# Binder mutations against a Butyricimonas HEPN domain protein

A tyrosine on a β-strand marks this site on the pEK499-p136 HEPN domain-containing protein from Butyricimonas. Beside it lie a proline-rich loop and a strand bearing a tryptophan. All structures and outcomes here were predicted by computer, and none was tested experimentally.

Target sequence: MNKKQIVNGLTRDDIVLLYRYLEFYEKKQIKTFTTDKQLKALLFGNVSQVWLLVRGCNLKSTKKGNIPTDLPPKNTIYFVKHYTIMLSLLYHLRNSIAHALMYKVGKEYHVCDIESNKNKRLTMIGNIDVTIVKSLIKLIV

Starting binder: SLAAELWKAAVKSIKKFPDGEAALAKLKKRAKKVEGFDKKDQELLETVAKAADFALKYGLPDPDDVEIGKSEESQKKVLLVFQ

Backbone model:
Amino acid sequence: MNKKQIVNGLTRDDIVLLYRYLEFYEKKQIKTFTTDKQLKALLFGNVSQVWLLVRGCNLKSTKKGNIPTDLPPKNTIYFVKHYTIMLSLLYHLRNSIAHALMYKVGKEYHVCDIESNKNKRLTMIGNIDVTIVKSLIKLIV
Amino acid sequence: SLAAELWKAAVKSIKKFPDGEAALAKLKKRAKKVEGFDKKDQELLETVAKAADFALKYGLPDPDDVEIGKSEESQKKVLLVFQ
């Protein structure tokens, strides 16, 4: 049952899936293929457990670039708004994957994004069900 | 928006308790009095309560920037619990 874990709790299948996300994100201009309405319908219509918190979430309370030891509840994500609400989610997920800040614990991806500048501020932290990420990737790909 | 009202009520309610465990225990008891409060409503209550507790520690979002992926019916039921 348990697949062999390679890195950060990710299996081979997880890595392949997340790589396809990165490839699609970079090759496709996601803004031209998706809207906040489409993304919202996917996340909330098909999986009614997704919780998104955007802008006004002052993550500055972290003293350093380290991930807080407290975890948000299942299917809850806090992030700094980058563009529209849903495109901000896609942006921070891409960064989390690309910077190896995504971990798999049980049936959830623990996601985190950190500014690359010297301040190393936390810009996203959350937990998201693996099935939601898979559904999101199918929408994009 | 209903999500903004729910979030505001949750933060206000959670602040009244000495810790999140005490808050959740009390809120679960209140939830038993709400008609038609099913498993999905219980999941939403726990998620919102824990999210509010986390946000009180690490930064509160603007309520208008909170999105909740549950039906309005479920959000209304949970709102009653926090009020």
């Amino acid at each position: 049952m348990n697949k062999k874990q390679i890195v950060n709790g990710l299996t081979r299948d997880d890595i392949v899936l997340l790589y396809r996300y990165l490839e699609f994100y970079e090759k496709k201009q996601i803004k031209t293929f998706t809207t906040d309405k489409q993304l919202k319908a996917l996340l909330f219509g098909n999986v009614s457990q997704v919780w998104l918190l955007v802008r006004g979430c002052n993550l500055k309370s972290t003293k350093k670039g380290n991930i807080p030891t407290d975890l948000p509840p299942k299917n809850t994500i806090y992030f700094v708004k980058h563009y529209t609400i849903m495109l901000s989610l896609l942006y921070h997920l891409r960064n989390s994957i690309a910077h190896a800040l995504m971990y798999k614990v049980g049936k959830e991806y623990h996601v985190c994004d950190i500014e690359s500048n010297k301040n190393k501020r936390l810009t996203m932290i959350g937990n998201i069900d693996v099935t939601i990420v898979k559904s999101l990737i199918k929408l994009i790909v | 928006s209903l999500a903004a009202e729910l979030w505001k009520a949750a933060v206000k309610s959670i602040k009244k308790f000495p810790d999140g465990e005490a808050a959740l225990a009390k809120l679960k008891k209140r939830a038993k009095k709400v008609e038609g409060f099913d498993k999905k409503d219980q999941e939403l209550l726990e998620t919102v309560a824990k999210a509010a507790d986390f946000a009180l520690k690490y930064g509160l979002p603007d309520p208008d920037d909170v999105e909740i992926g549950k039906s309005e019916e479920s959000q209304k039921k949970v709102l009653l619990v926090f009020q």

The 83-residue minibinder began with its third helix against the target's Pro68–Pro73 loop and Tyr78, and its strand alongside target Val50–Arg55. Each variant was compared with the reference, the best design up to that point.

## 1. Asp62→Leu

The binder's loop residue Asp62 only grazed target Gly56. Given Asp62→Leu, the binder was predicted to bind better, and this became the reference. Leucine found no lasting partner, though binder Leu60 gained contact with target Tyr78. Any benefit was probably indirect.

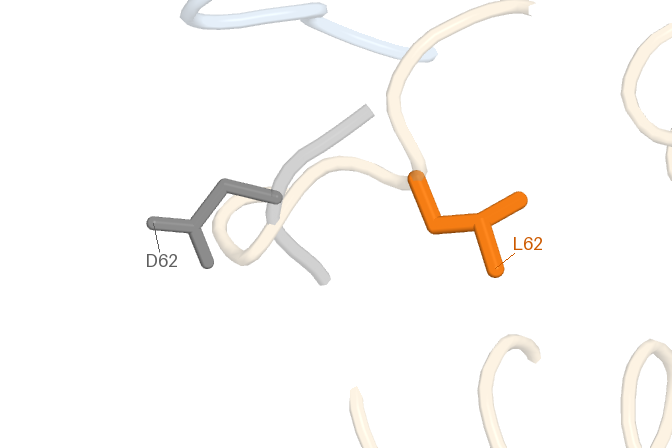
Asp62→Leu, with the old binder overlaid on the new pose, old side chain gray and new orange; target residues, blue in close-ups, are too distant to appear. Dashes in these pictures mark polar contacts in a single prediction; the text counts only contacts that most of the models share.

## 2. Leu60→Met

In the same loop, Leu60 rested against target Leu59 and Tyr78. Leu60→Met was predicted to preserve affinity, and the reference stayed. Methionine kept the same partners, suggesting that either hydrophobic side chain suited the spot.

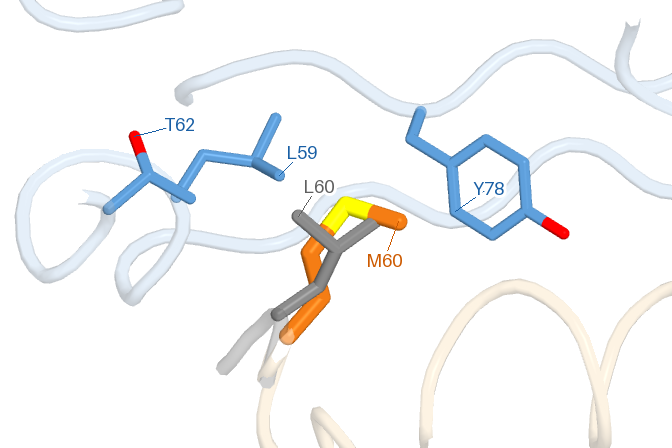
Leu60→Met with target Leu59, Thr62 and Tyr78.

## 3. Glu67→Gln and Gly69→Arg

The binder's strand residue Glu67 formed a salt bridge with target Lys40 and touched Ile85 and Met86, while Gly69 brushed target Phe44 and Gln49. This variant's modelled interface bound far worse. The binder moved, and neither new residue held a contact. Lost charge pairing or crowding at position 69 could have been responsible.

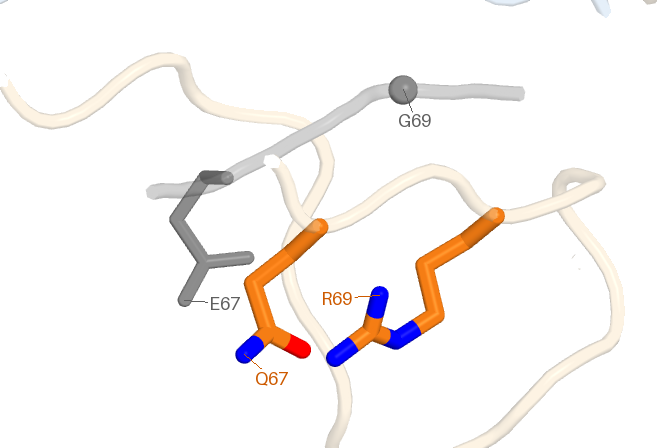
Glu67→Gln and Gly69→Arg, with the old binder overlaid on the new pose and no target residue near enough to draw.

## 4. Phe54→Leu and Val66→Glu

Phe54, on the third helix, nestled among target Pro68, Asp70, Leu71, Pro72, Tyr78 and Ile125. Val66, on the strand, skimmed target Leu52 and Leu53. Against this pair of mutations, the reference was predicted to be much the better binder. The variant could not be placed reliably. Losing the broad aromatic ring was a plausible cause, but so was the added charge.

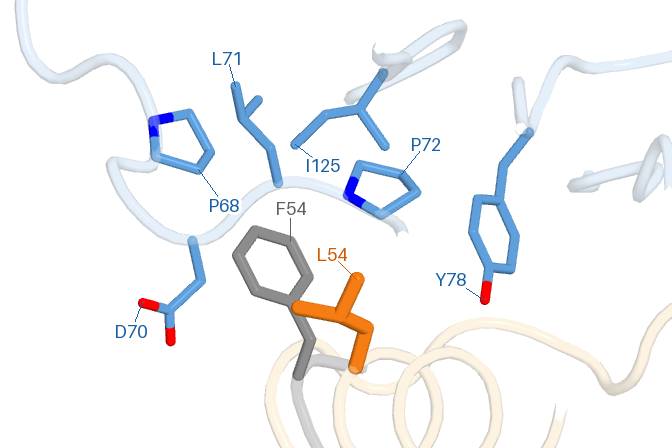
Phe54→Leu with target Pro68, Asp70, Leu71, Pro72, Tyr78 and Ile125.

## 5. Gly69→Val

Gly69, just past the binder's strand, lay lightly against target Phe44 and Gln49. With Gly69→Val, the binder was expected to bind far worse, and no dependable pose emerged. Together with the arginine variant, this suggested that the position needed glycine's small size or backbone freedom.

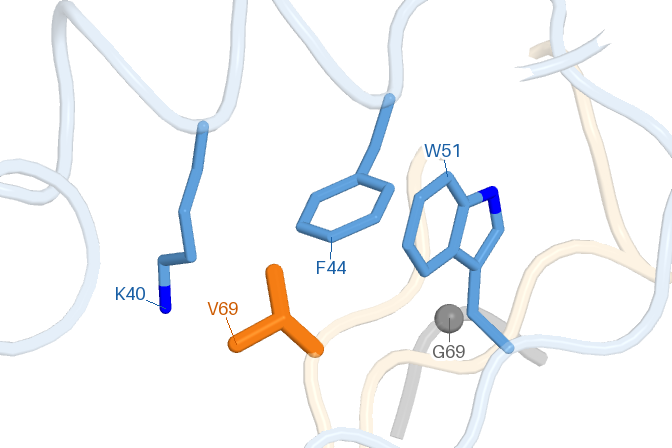
Gly69→Val, overlaid on the earlier design's pose, with target Lys40, Phe44 and Trp51.

## 6. Leu62→Asp and Pro63→Val

In the binder's loop, Leu62 had no stable partner and Pro63 lay against target Val54 and Arg55. The two mutations were predicted to enhance affinity, and both were carried forward. The restored Asp62 grazed target Val54, while Val63 met target Leu53. Since aspartate had earlier fared worse than leucine, valine was the likelier contributor, perhaps because it suits an extended backbone leading into a strand.

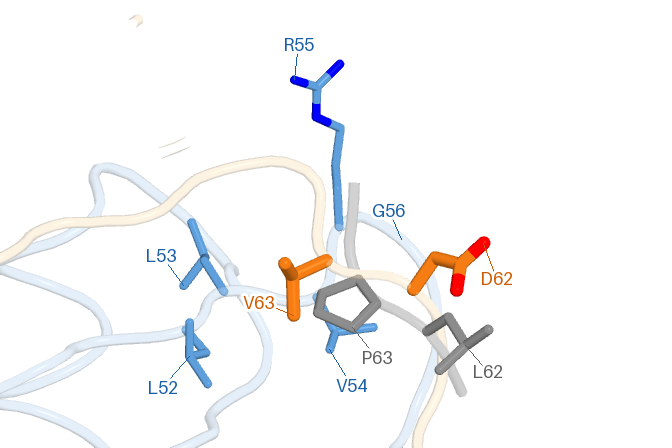
Pro63→Val and Leu62→Asp with target Leu52 through Gly56.

## 7. Leu60→Met and Pro61→Ile

The binder's Leu60 touched target Tyr78, and Pro61 touched target Cys57. This variant's computed interface bound better, making it the reference. Met60 reached target Leu59, Thr62, Tyr78 and Ile125, while Ile61 had no consistent contact. Binder Trp7, Asp62 and Asp65 also gained partners. Methionine alone had been neutral in an earlier background, so removing proline may have let the loop settle around it.

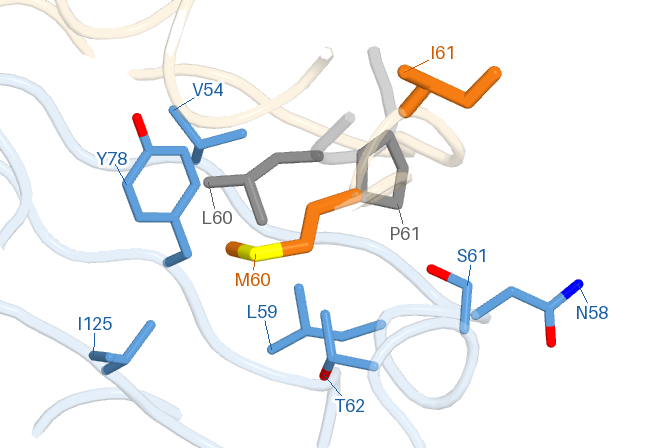
Leu60→Met and Pro61→Ile with target Asn58, Leu59, Thr62, Tyr78 and Ile125.

## 8. Asp65→Asn and Lys70→Val

The binder's Asp65 paired its backbone with target Arg55 and touched Ile85. Lys70, beyond the strand, hydrogen-bonded to the backbone of target Ser48 and lay against Val50. With both mutations, the variant was predicted to match the reference, which was kept. Asn65 preserved the strand pairing and Val70 still met target Val50, so neither original charge seemed essential.

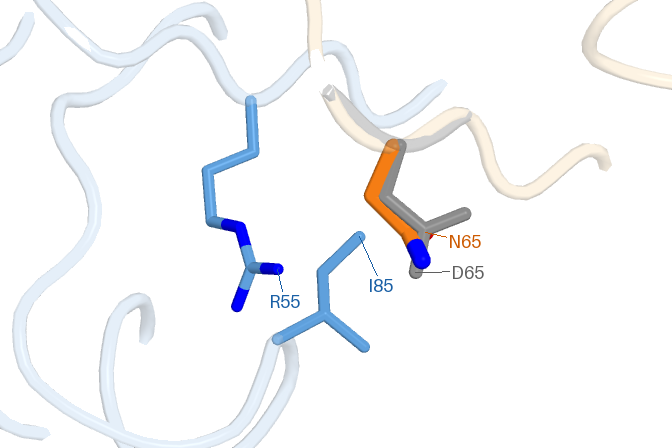
Asp65→Asn with target Arg55 and Ile85.

## 9. Ala51→Asp and Asp64→Glu

Ala51, on the third helix, hydrogen-bonded through its backbone to target Tyr78. Asp64, on the strand, held target Arg55 by backbone pairing and a salt bridge. Given these mutations, the binder was predicted to bind far worse. Asp51 added contacts with target Pro73 and Tyr78, but the binder shifted, and Glu64 lost Arg55 and merely brushed target Lys81. Extra bulk at either position may have disturbed the strand pairing.

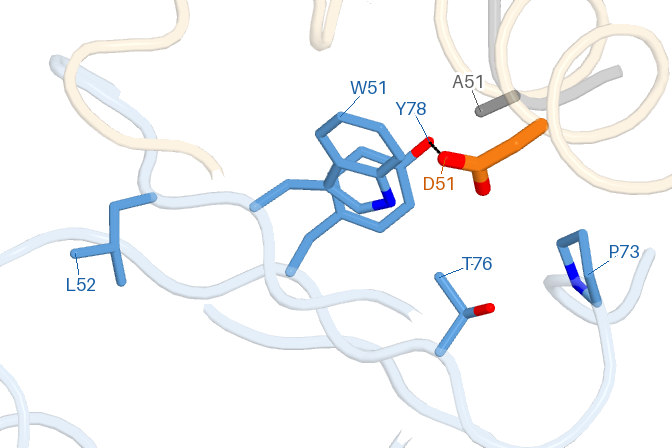
Ala51→Asp with target Trp51, Leu52, Pro73, Thr76 and Tyr78.

## 10. Met60→Gly

The binder's Met60 lay among target Leu59, Thr62, Tyr78 and Ile125. Met60→Gly was predicted to reduce affinity sharply. Glycine only skimmed target Asn58, presumably leaving the hydrophobic patch uncovered and the loop looser.

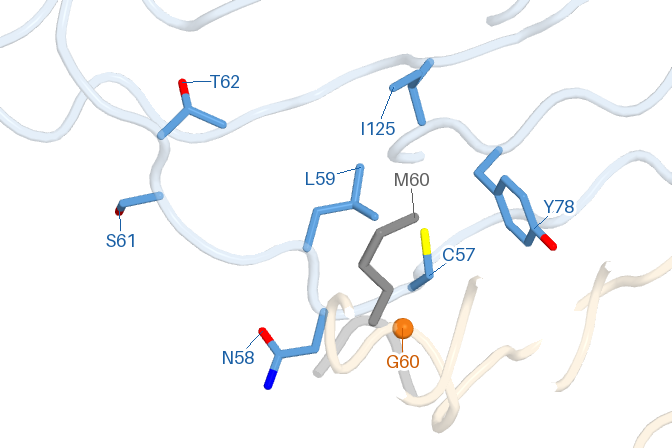
Met60→Gly with target Asn58, Leu59, Thr62, Tyr78 and Ile125.

## 11. Thr47→Val and Met60→Val

Thr47, on the third helix, touched target Val50, while Met60 covered the patch beside target Tyr78. This variant's modelled interface bound worse. Val47 kept its partner, and Val60 retained target Leu59 and Tyr78 but lost Thr62 and Ile125. Valine's short reach at position 60 was the likelier cause, though it was not tested alone.

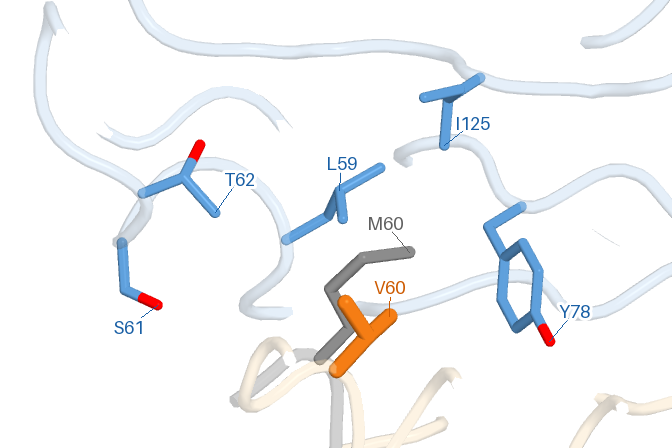
Met60→Val with target Leu59, Ser61, Thr62, Tyr78 and Ile125.

## 12. Leu44→Tyr

Leu44, also on the third helix, leaned on target Val50. If Leu44→Tyr went ahead, the reference was expected to remain by far the stronger binder. Tyrosine made no lasting contact, and binder Trp7, Asp62 and Asp65 lost interactions with target Val54, Asn58 and Arg55. The large ring may have disturbed how the binder sat along that strand.

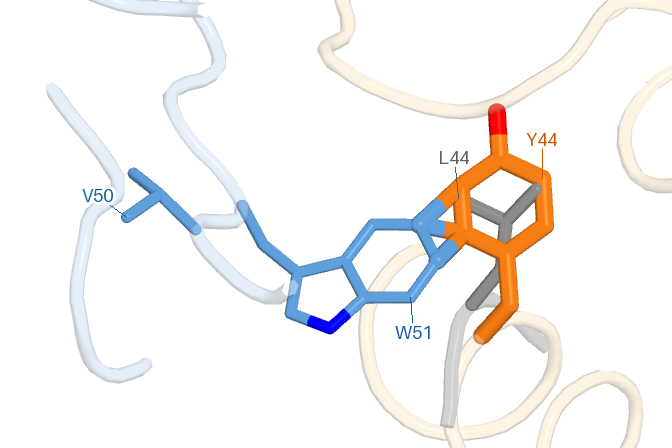
Leu44→Tyr with target Val50 and Trp51.

## 13. Leu44→Thr and Glu67→Met

The binder's Leu44 touched target Val50. Glu67 bridged to target Lys40, touched Trp51 and Ile85, and paired its backbone with Leu53. Given both mutations, the binder was predicted to bind about as well, and the reference stayed. Thr44 had no steady partner, while Met67 lay against target Leu39, Lys40, Leu43 and Ile85. Hydrophobic contact may have replaced the salt bridge. Lost contact at position 44 also seemed tolerable, pointing to bulk as tyrosine's problem.

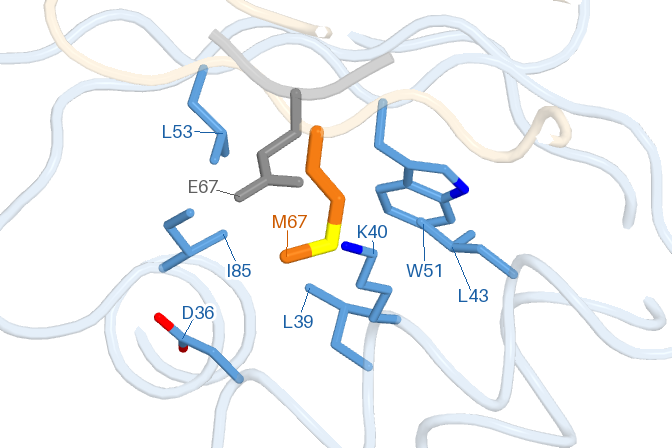
Glu67→Met with target Leu39, Lys40, Leu43, Trp51 and Ile85.

## 14. Trp7→Leu and Ala51→Met

Trp7, on the first helix, covered target Leu52 and Val54, and Ala51 made its backbone bond to target Tyr78. The pair of mutations was predicted to reduce affinity greatly. Leu7 only grazed target Leu53, while Met51 kept the bond and added target Trp51, Leu53, Pro73 and Thr76. Either the missing indole or crowding at position 51 could have outweighed those additions.

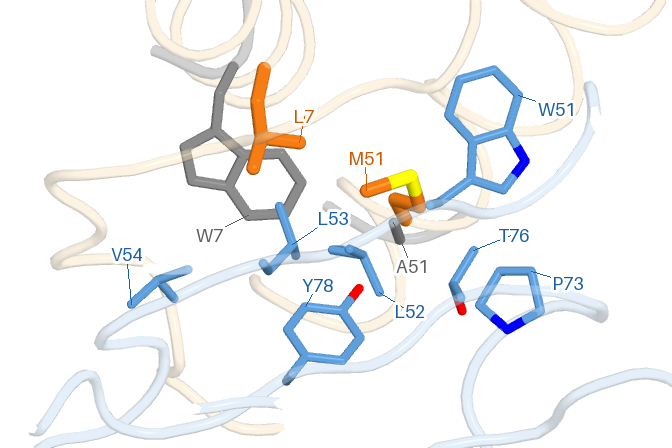
Ala51→Met and Trp7→Leu with target Trp51 through Val54, Pro73, Thr76 and Tyr78.

## 15. Ala51→Ile and Asp64→Ser

The binder's Ala51 bonded to target Tyr78, and Asp64 to target Arg55. This variant's computed interface bound far worse. Ile51 touched target Trp51, Leu53, Pro73 and Thr76 but lost the Tyr78 bond. The binder moved, and Ser64 bonded to target Val54 and Gly56 instead of Arg55. Every larger residue at position 51 had accompanied a steep predicted loss, suggesting limited room, although none was tried alone.

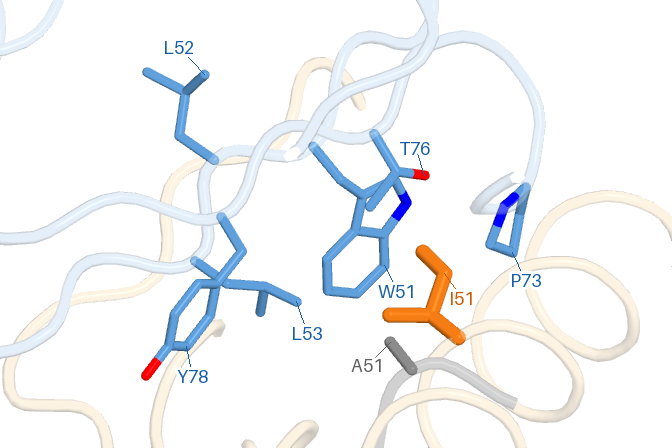
Ala51→Ile with target Trp51, Leu52, Leu53, Pro73, Thr76 and Tyr78.

## 16. Lys50→Gly and Ile68→Phe

Lys50, on the third helix, lay against target Pro73, and the strand's Ile68 against target Leu52. The reference was predicted to outperform this variant. Gly50 scarcely reached Pro73, Phe68 met target Val50 instead of Leu52, and binder Asp65 lost its pairing with target Arg55. Glycine may have weakened the helix, or the ring may have displaced the strand.

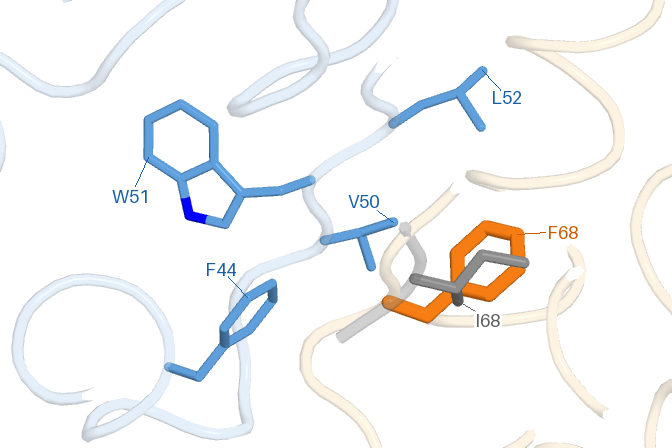
Ile68→Phe with target Phe44, Val50, Trp51 and Leu52.

## 17. Tyr58→Thr

Tyr58, ending the third helix, lay against target Pro68 and hydrogen-bonded to Asp70 and the backbone of Thr69. With Tyr58→Thr, the binder was expected to bind worse. Threonine only brushed target Lys60, and binder Lys57 lost its salt bridge to target Asp70. Tyrosine's long ring and hydroxyl had probably secured this edge of the interface.

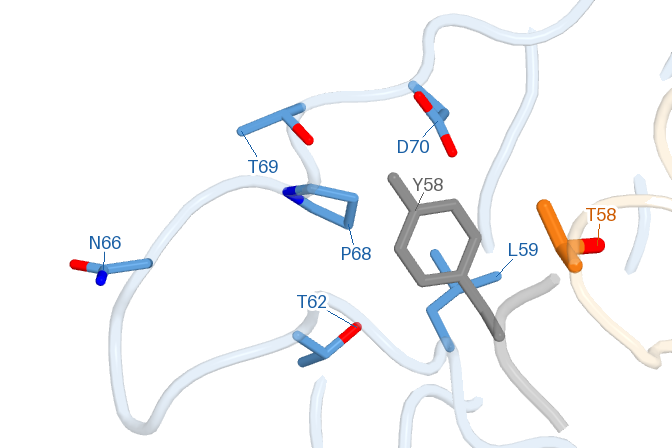
Tyr58→Thr with target Leu59, Pro68, Thr69 and Asp70.

## 18. Met60→Asp

The binder's Met60 spanned target Leu59, Thr62, Tyr78 and Ile125. Met60→Asp was predicted to reduce affinity. Aspartate lost those partners and just grazed target Asn58 and Lys60, as might be expected of a short, charged side chain beside a largely hydrophobic patch.

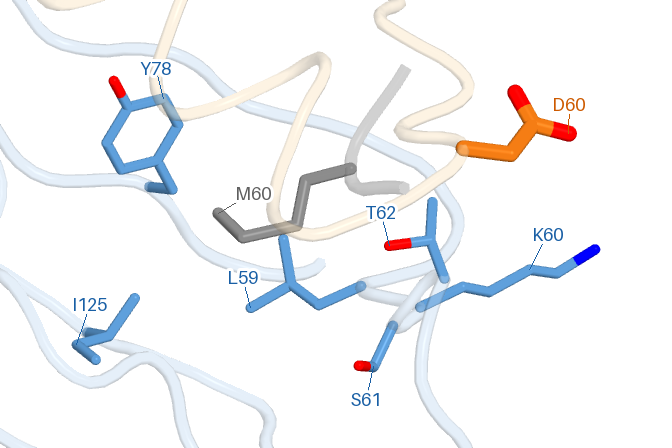
Met60→Asp with target Leu59, Lys60, Thr62, Tyr78 and Ile125.

## The best design

Variant 7 was the best overall, with a confidently modelled interface and far better predicted binding than the start. It carried Leu60→Met, Pro61→Ile and Pro63→Val, with position 62 back to aspartate.

Final binder: SLAAELWKAAVKSIKKFPDGEAALAKLKKRAKKVEGFDKKDQELLETVAKAADFALKYGMIDVDDVEIGKSEESQKKVLLVFQ

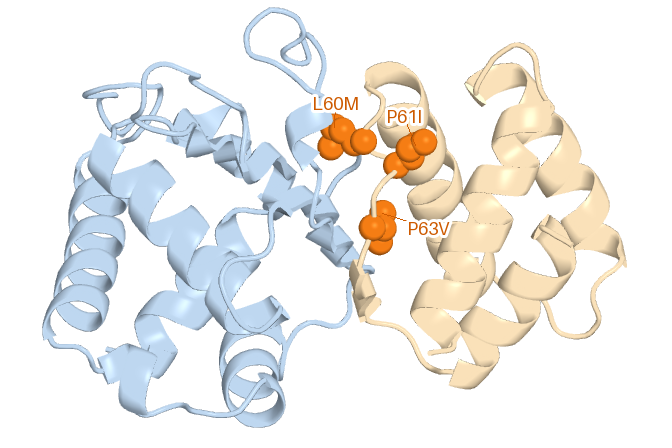
The final complex, with the target pale blue, the binder pale orange and side chains that differ from the start as orange spheres.

## What the target wants

The predictions favored a long hydrophobic side chain at binder position 60, beside target Leu59, Tyr78 and Ile125, followed by a loop with isoleucine and valine in place of its prolines. They also favored Tyr58 against target Pro68–Asp70 and glycine at binder position 69. Evidence from paired mutations supported keeping the binder's aromatic Phe54 and Trp7, small Ala51, and Asp64 facing target Arg55.

Binder position 67 appeared to accept either glutamate or methionine near target Lys40, and the charges at 65 and 70 seemed dispensable. The predictions argued against bulk at binder positions 44 and 69, and probably 51, and against short or acidic residues at 60. Added contacts did not rescue variants that disturbed the pairing with the target's Val50–Arg55 strand.